# Fitting a minibinder to an EthD domain protein

The surface covered by the binder ran across helices, a strand and loops of an EthD domain-containing protein from an Acidimicrobiales bacterium. One part was largely hydrophobic and rich in aromatic side chains, while another was more polar and presented both positive and negative charge. The binder was a minibinder of 82 residues. All structures and effects on binding described here were computed, not measured.

Target sequence: MVGPDGPAPVEGEGLGDGPVRLIAFVKRREGTTREEFLEHWRDRHGPLIRDTPGLARHIERYEQMAARPGDRSGWDGVAVQQFRSWSDFVGLLSDPAAAAMRADEEAFLDPASTKVVFTADRVVVIGDDALTSDVEMTLDEPVTPLDELSPEGGREPRERSR

Starting binder sequence: GVEEMKKEIEEAFKELGFSPEEVKKDQKILKELLDKANSPLEIMRAMSDFLFILGREGKEEMVYDVIQIRQDNFGSPPLINV

In silico complex, binder last:
């Protein structure tokens, strides 16, 4: 049982070795409507992260999931960010651009109420879409990354990392 | 209150089990950041600044533990219930 009973030592237990997924439960700032929250999140915060290299370069995948209309959990949304490693997450957290991200969060979120879970492995029990994405580590076949459609026009048919 | 939260955060960091030699500077930095804070929100900002510093120092395991301190030890009324 990990909890308040004592330290949960994680050193040497794989923190920096493999993929990390940050799952954040968020509540909107008091005085904002659900619509104001969703507009800011989708139209301001998301693009801030996507369009700021110091933020985006660390993130492999970023998804925003709004609570359904009528949800009564008290949460307004869930953010999922995927990193290639713990080091990439720490790189985001310690990038000079992170101050702008945190400042923007204060404009539409209640940062004191955010809860975070870090996960590593995912087990797909039902469904195919997530399993297909997890098979990317075996991609020996050509894939057309969105970046290959860039204005540069350069074409590298393979993206292999050793 | 605010001062009690600061003391609990400092104690939790001290109790993480890192060697005193490794964390002596960081304990001082944490205290200096917290001394400037006068509200739960300002304490949260201080913790974010501390995490930034730890990340720049390459102390990645400490970053994980400090994030847990933020979630566990800030379980004050602002972090409970909607």
């Amino acid at each position: 049982m990990v909890g308040p009973d004592g330290p949960a030592p994680v050193e040497g237990e794989g923190l920096g070795d493999g993929p990390v997924r940050l799952i954040a439960f968020v509540k909107r700032r008091e005085g904002t409507t659900r619509e104001e929250f969703l507009e800011h999140w989708r139209d301001r915060h998301g693009p801030l992260i996507r369009d700021t290299p110091g933020l985006a370069r660390h993130i492999e995948r970023y998804e925003q999931m709004a609570a359904r209309p009528g949800d009564r959990s008290g949460w307004d949304g869930v953010a999922v960010q995927q990193f290639r490693s713990w080091s990439d997450f720490v790189g985001l957290l310690s990038d000079p651009a992170a101050a702008a991200m945190r400042a923007d969060e204060e404009a539409f979120l209640d940062p004191a109420s955010t809860k975070v879970v870090f996960t590593a492995d995912r087990v797909v029990v039902i469904g195919d879409d997530a399993l297909t994405s997890d098979v990317e580590m075996t991609l020996d076949e050509p894939v057309t990354p969105l970046d290959e459609l860039s204005p540069e026009g350069g074409r590298e048919p393979r993206e292999r990392s050793r | 209150g605010v001062e009690e939260m600061k003391k609990e955060i400092e104690e939790a960091f001290k109790e993480l089990g890192f060697s005193p030699e490794e964390v002596k500077k960081d304990q001082k930095i944490l205290k200096e950041l917290l001394d400037k804070a006068n509200s739960p929100l300002e304490i949260m900002r201080a913790m974010s600044d501390f995490l930034f510093i730890l990340g720049r120092e390459g102390k990645e395991e400490m970053v994980y533990d400090v994030i847990q301190i933020r979630q566990d030890n800030f379980g004050s009324p602002p972090l409970i219930n909607v």

At the start, the binder's third and fourth helices made the steady contacts. From the third, Met44 lay against target Pro111, Arg45 paired with target Glu106, Ser48 touched target Arg102, and Phe52 and Arg56 met target Ser94. From the fourth, Glu60, Val63, Tyr64, Ile67 and Gln71 covered a patch that included target Trp86, Phe89, Val90, Val116 and Phe118.

Each design below made a single swap in the working design, meaning the best sequence found up to that point, and was compared with it.

## 1. Leu41Ile

Swapping binder Leu41 for isoleucine was predicted to be harmful. The leucine, in the third helix, had only grazed target Glu106, and the isoleucine made no lasting contact. Elsewhere, binder Met44 gained target Ala112, while binder Phe52 lost target Asp95. These small shifts gave no clear explanation for the decline, and the starting sequence remained the working design.

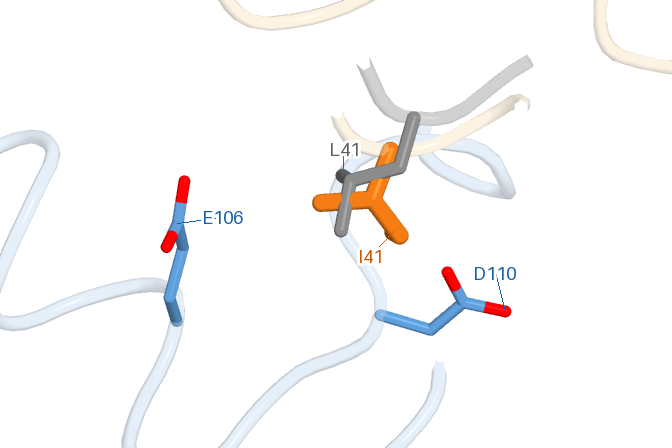
Leu41Ile near target Glu106 and Asp110, with the old side chain in gray, the new one in orange and target residues in blue. These views use one predicted model apiece and draw its polar contacts as dashes; the text counts only contacts that most of the models share.

## 2. Tyr64Phe

The Tyr64Phe design scored far below the working design. In the fourth helix, the tyrosine had rested against target Val10, Leu15, Trp86 and Phe118, but with phenylalanine the binder could not be placed reliably. The swap removed only a hydroxyl group, and no hydrogen bond had been seen for it, so the contacts did not account for so large a loss. Tyrosine was retained.

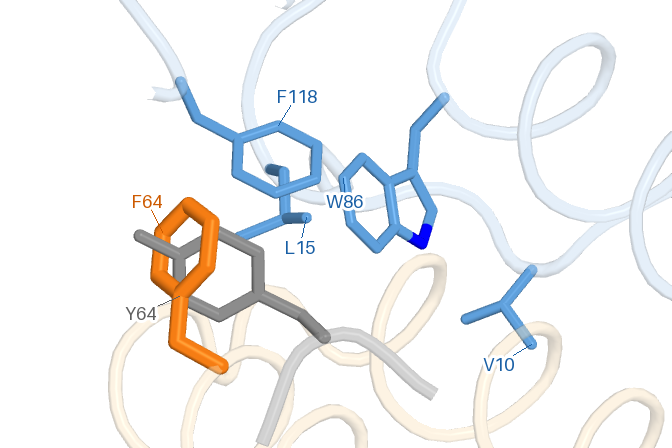
Tyr64Phe beside target Val10, Leu15, Trp86 and Phe118.

## 3. Arg45His

Histidine in place of binder Arg45 was predicted to be very harmful. From the third helix, the arginine had formed a salt bridge with target Glu106. Histidine still touched that glutamate and hydrogen bonded to it, but it is shorter and mostly uncharged at neutral pH. The charge pairing therefore seemed to supply something that a hydrogen bond alone could not, and the arginine stayed.

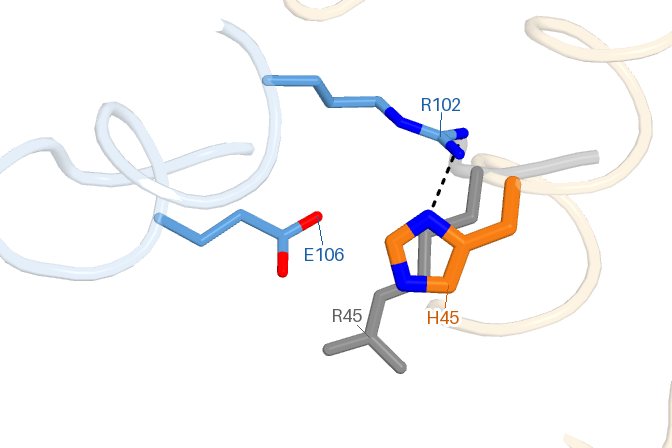
Arg45His with target Arg102 and Glu106.

## 4. Leu79Lys

With Leu79Lys, in the loop at the binder's C-terminal end, the design fell far below the working design. The leucine had made no steady contact with the target, yet the lysine variant had no dependable binding position. No lost contact could explain this. One possibility was that a charged side chain was poorly suited to the surroundings of this loop. The swap was discarded.

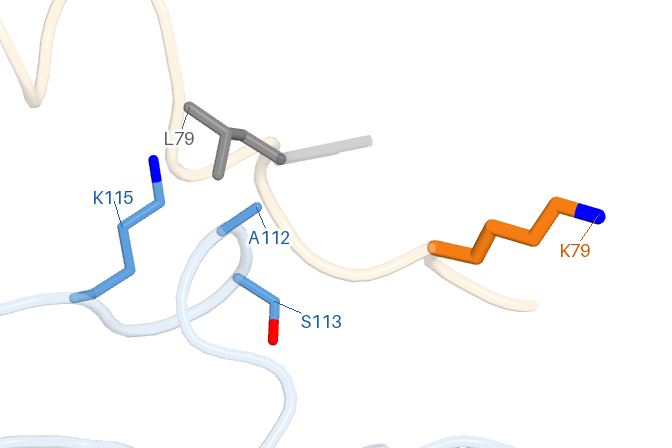
Leu79Lys near target Ala112, Ser113 and Lys115, with the variant laid onto the earlier design's pose.

## 5. Pro77Ala

Replacing binder Pro77 with alanine, in the same loop, was predicted to be helpful. The proline had had no lasting contact, whereas the alanine formed a backbone-to-backbone hydrogen bond with target Thr114 and lay against target Val116. Next door, binder Ser76 now hydrogen bonded to the backbone of target Ala112 and touched target Ser113. Binder Leu41 also came to rest on target Pro111.

Proline has no backbone NH to donate, and its ring restricts the shape of the chain. Removing it probably allowed the loop to settle along the target's backbone. This sequence became the working design.

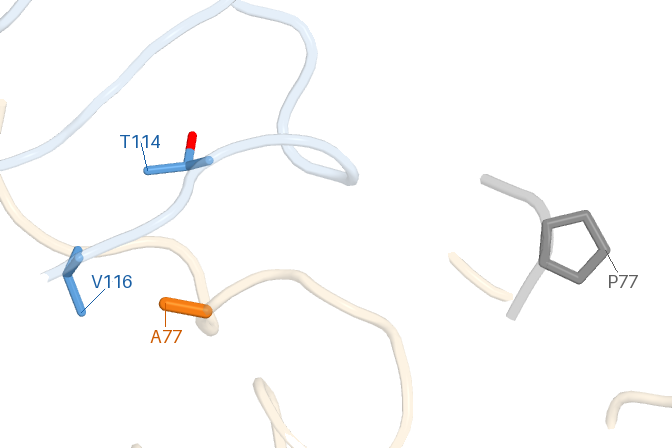
Pro77Ala with target Thr114 and Val116, with the old binder laid onto the new pose.

## 6. Phe52Leu

Phe52Leu, in the binder's third helix, scored far below the new working design. Phenylalanine had covered target Ser94 and Asp95, but leucine reached only the serine. Binder Arg56 no longer lay against Ser94, and binder Ser76 lost its hydrogen bond to target Ala112. New hydrogen bonds from the backbone of binder Asn81 to target Gln81 and Glu105 did not make up the difference. A broad, flat ring appeared to suit this spot better than a smaller branched chain, and phenylalanine was kept.

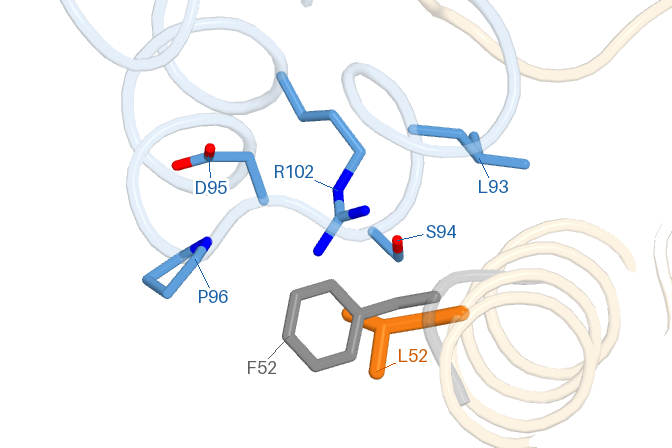
Phe52Leu with target Leu93, Ser94, Asp95, Pro96 and Arg102.

## 7. Val63Gln

A glutamine at binder position 63 was predicted to be very harmful. The original valine had fitted against target Trp86 and Val90 from the fourth helix, and after Val63Gln the placement of the binder became uncertain. Glutamine is longer and ends in an amide that needs hydrogen bonding partners, so it was probably a poor match for this hydrophobic patch in both size and polarity. The working design was unchanged.

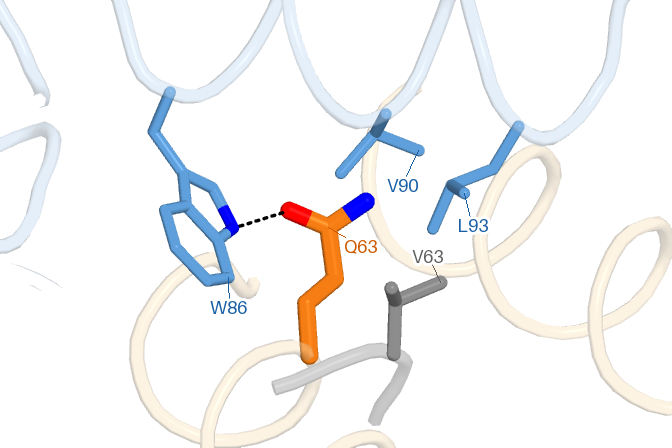
Val63Gln beside target Trp86, Val90 and Leu93.

## 8. Asn81Thr

The Asn81Thr design, altered near the end of the binder's terminal loop, scored above the working design. Both asparagine and threonine hydrogen bonded to target Gln81 and nestled against that residue, Leu92 and Met101. The only new contact was between binder Leu79 and target Arg102.

With the partners at position 81 unchanged, the cause of the gain was uncertain. Threonine offers a hydroxyl together with a methyl group, which may have suited a site with both polar and hydrophobic walls, and its branching may have steadied the loop. The swap was carried forward alongside Pro77Ala.

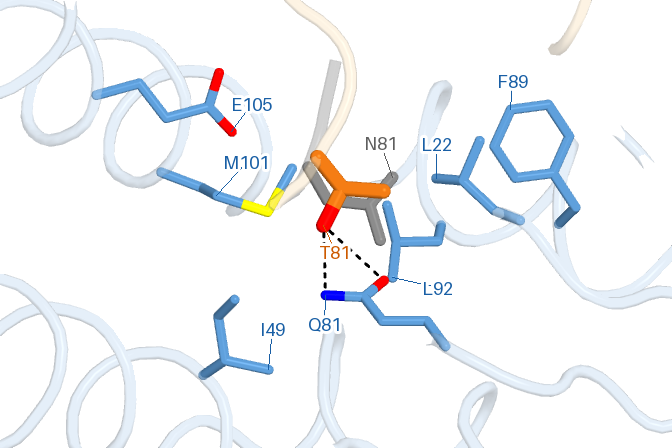
Asn81Thr among target Leu22, Ile49, Gln81, Phe89, Leu92, Met101 and Glu105.

## 9. Arg56Lys

Arg56Lys was predicted to be harmless, with no clear gain either. The arginine, in the binder's third helix, had touched target Ser94 and hydrogen bonded to its backbone. Lysine kept the contact and the positive charge but gave up the hydrogen bond, which suggested that this bond contributed little. The working design kept its arginine.

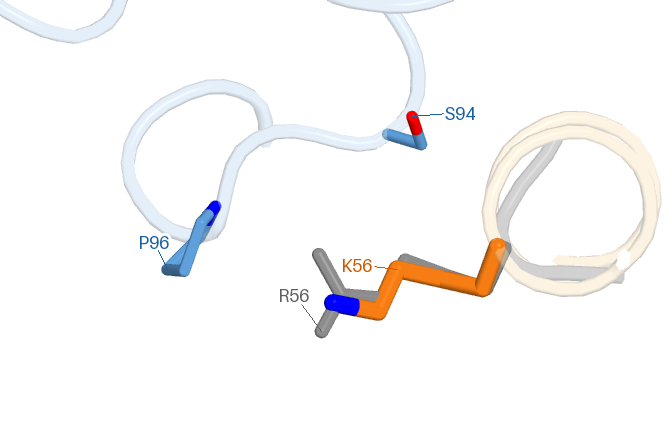
Arg56Lys near target Ser94 and Pro96.

## 10. Leu79Gln

Changing binder Leu79 to glutamine gave a design that scored below the working design. By this stage the loop leucine lay against target Arg102, Glu106 and Pro111. Glutamine stayed in touch with Arg102 and Pro111 and added hydrogen bonds to the Arg102 backbone and to target Glu105, but it lost Glu106. Binder Leu41 and Ser76 slipped off target Pro111 and Ala112, respectively, while binder Phe52 regained target Asp95.

Extra hydrogen bonds thus did not ensure a better design. Together with the lysine result, this suggested a preference for a hydrophobic side chain, able to lie along the proline ring and the carbon stems of the charged residues. Leucine stayed.

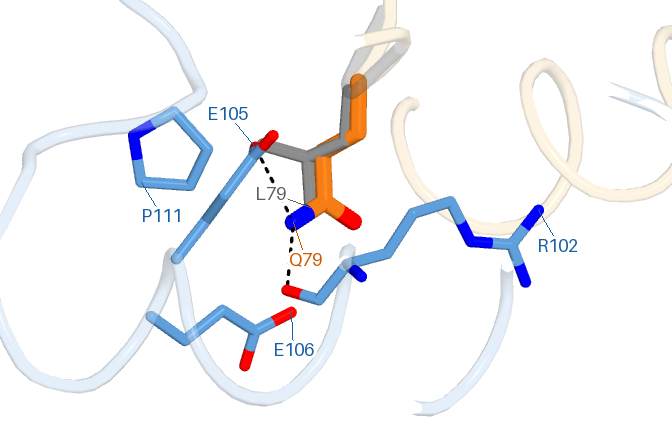
Leu79Gln with target Arg102, Glu105, Glu106 and Pro111.

## 11. Glu60Asp

Shortening binder Glu60 to aspartate left the design about level with the working design. At this position in the fourth helix, both residues made a backbone hydrogen bond to target Trp86, hydrogen bonded to target Ser87, and touched target Trp86 and Val90. Only the close packing against Ser87 disappeared. Either acid seemed able to reach the polar partners, and the swap was not adopted.

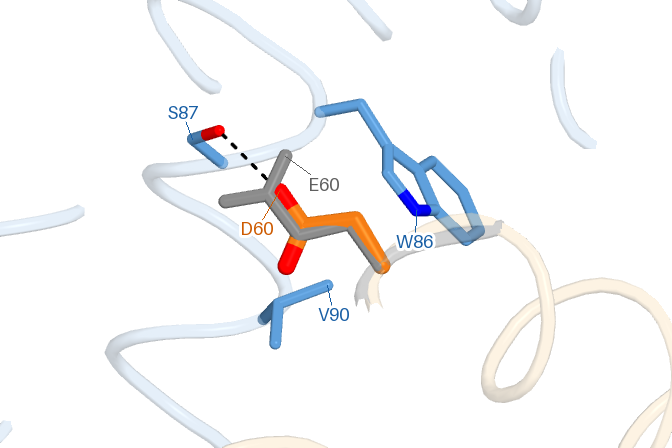
Glu60Asp with target Trp86, Ser87 and Val90.

## 12. Tyr64Arg

Arginine in place of binder Tyr64 was predicted to be harmful. In the working design the tyrosine touched target Leu15, Trp86 and Phe118, and arginine kept all but Phe118. Binder Glu61 picked up target Leu15, but binder Val63 lost target Trp86 and binder Leu79 lost target Arg102.

Arginine's slender chain probably filled this patch less well than a ring. A ring alone had not sufficed with phenylalanine, however, so the site may have favored tyrosine's combination of aromatic bulk and a polar tip. Tyrosine was again retained.

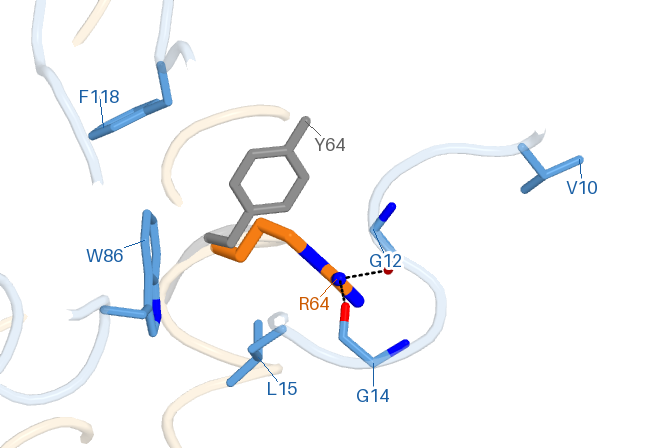
Tyr64Arg with target Val10, Gly12, Gly14, Leu15, Trp86 and Phe118.

## 13. Phe52Tyr

Adding a hydroxyl through Phe52Tyr was predicted to be harmless. The binder's phenylalanine now had target Ser94 as its only steady partner, and tyrosine rested on the same residue. The result was consistent with a need for an aromatic ring here, with the hydroxyl adding little. Phenylalanine remained in the working design.

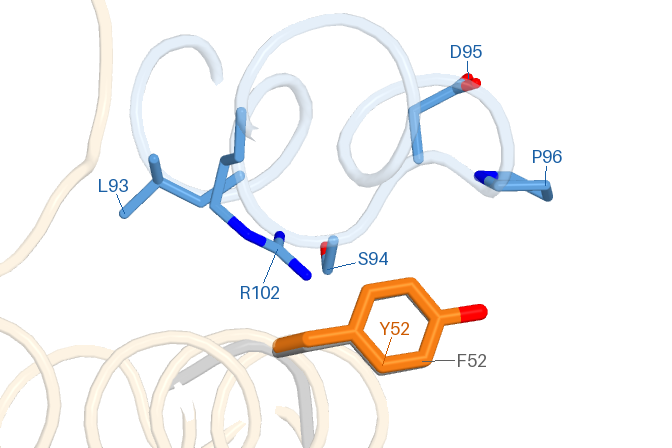
Phe52Tyr with target Leu93, Ser94, Asp95, Pro96 and Arg102.

## 14. Leu41Ile

Leu41Ile, now made in the binder carrying Ala77 and Thr81, scored about the same as the working design. Leucine and isoleucine both lay against target Pro111. The same swap had been predicted to be harmful in the starting sequence, where neither residue had that contact, so its effect appeared to depend on the surrounding interface. It was not carried forward.

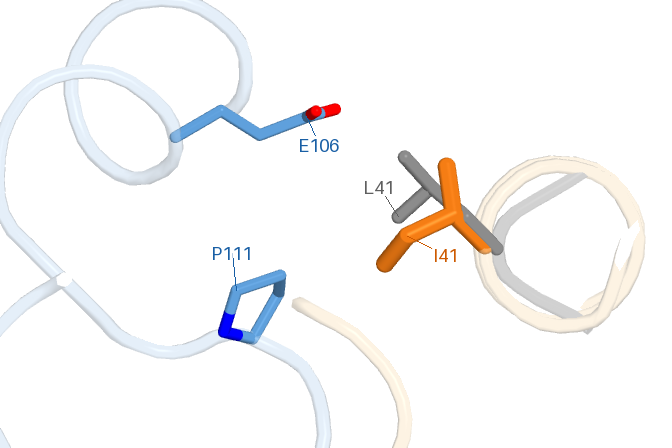
Leu41Ile near target Glu106 and Pro111.

## 15. Met44Leu

The prediction for Met44Leu, in the binder's third helix, was essentially neutral. Methionine had leaned on target Pro111, and leucine did likewise. The two are hydrophobic and similar in size, and the proline ring apparently accepted either shape. The working design kept methionine.

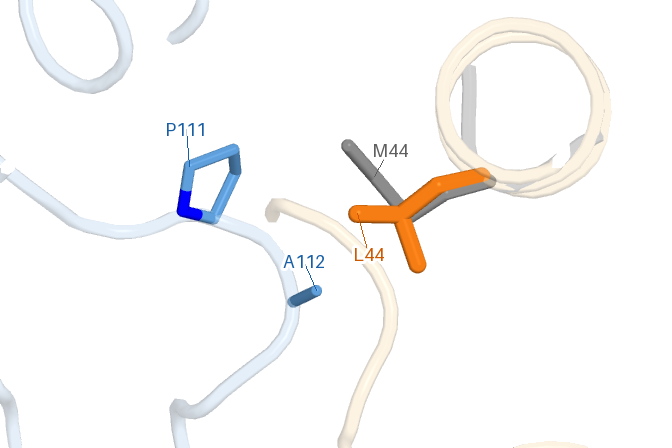
Met44Leu beside target Pro111 and Ala112.

## 16. Phe52Arg

Swapping binder Phe52 for arginine put the design far below the working design. Arginine preserved the contact with target Ser94, and binder Glu61 gained target Leu15, but the new positive charge sat close to target Arg102. Repulsion probably added to the cost of losing the ring, which the leucine variant had already suggested was important. The swap was rejected.

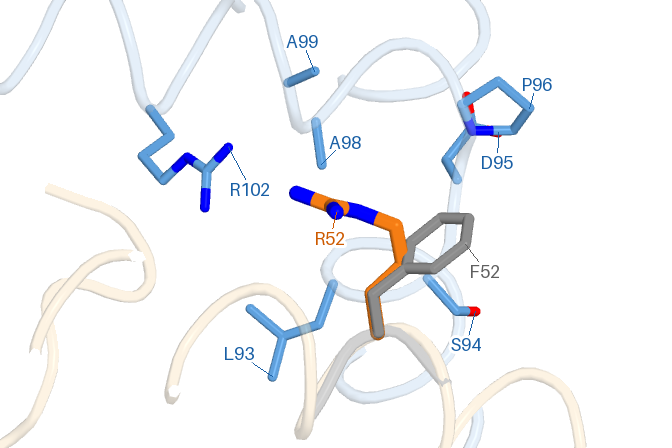
Phe52Arg with target Leu93, Ser94, Asp95, Pro96 and Arg102.

## The final design

Design 8 was the best overall. It carried Pro77Ala and Asn81Thr, scored far above the starting binder, and had a confidently predicted interface.

Final binder sequence: GVEEMKKEIEEAFKELGFSPEEVKKDQKILKELLDKANSPLEIMRAMSDFLFILGREGKEEMVYDVIQIRQDNFGSAPLITV

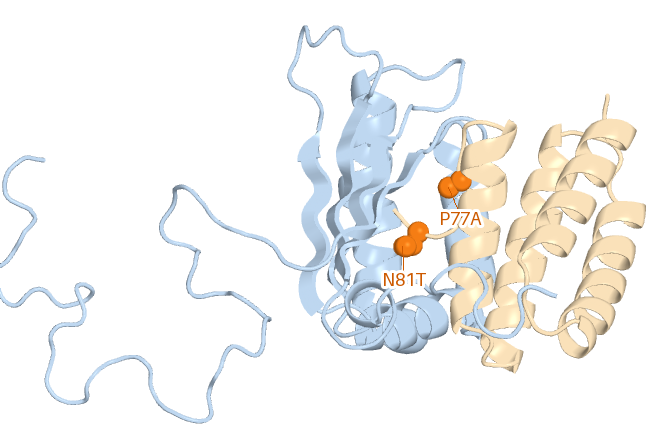
The whole final complex, with the target in pale blue, the binder in pale orange and the side chains that differ from the start as orange spheres.

## What the target wanted from a binder

The predictions favored a binder that supplemented its two contacting helices with a closely fitted terminal loop. That loop did best with alanine rather than proline at position 77, beside target Thr114, hydrophobic leucine at 79, and threonine at 81, hydrogen bonded to target Gln81. Binder Ile80 also met target Leu22, Phe89 and Leu93, and binder Val82 met target Val26, Glu105 and Leu109, although neither position was varied.

On the helices, the predictions favored arginine at 45 to pair with target Glu106, an aromatic ring at 52 over target Ser94, compact hydrophobic valine at 63 against target Trp86 and Val90, and tyrosine at 64 against target Leu15, Trp86 and Phe118. A salt bridge from binder Asp49 to target Arg102 was present but untested. Conservative swaps were tolerated at 44, 56 and 60, and at 41 in the final background.

The changes to avoid, according to the predictions, were lysine or glutamine at 79, glutamine at 63, histidine at 45, either tested replacement for Tyr64, and loss of the ring at 52, whether to leucine or to a positive charge beside target Arg102.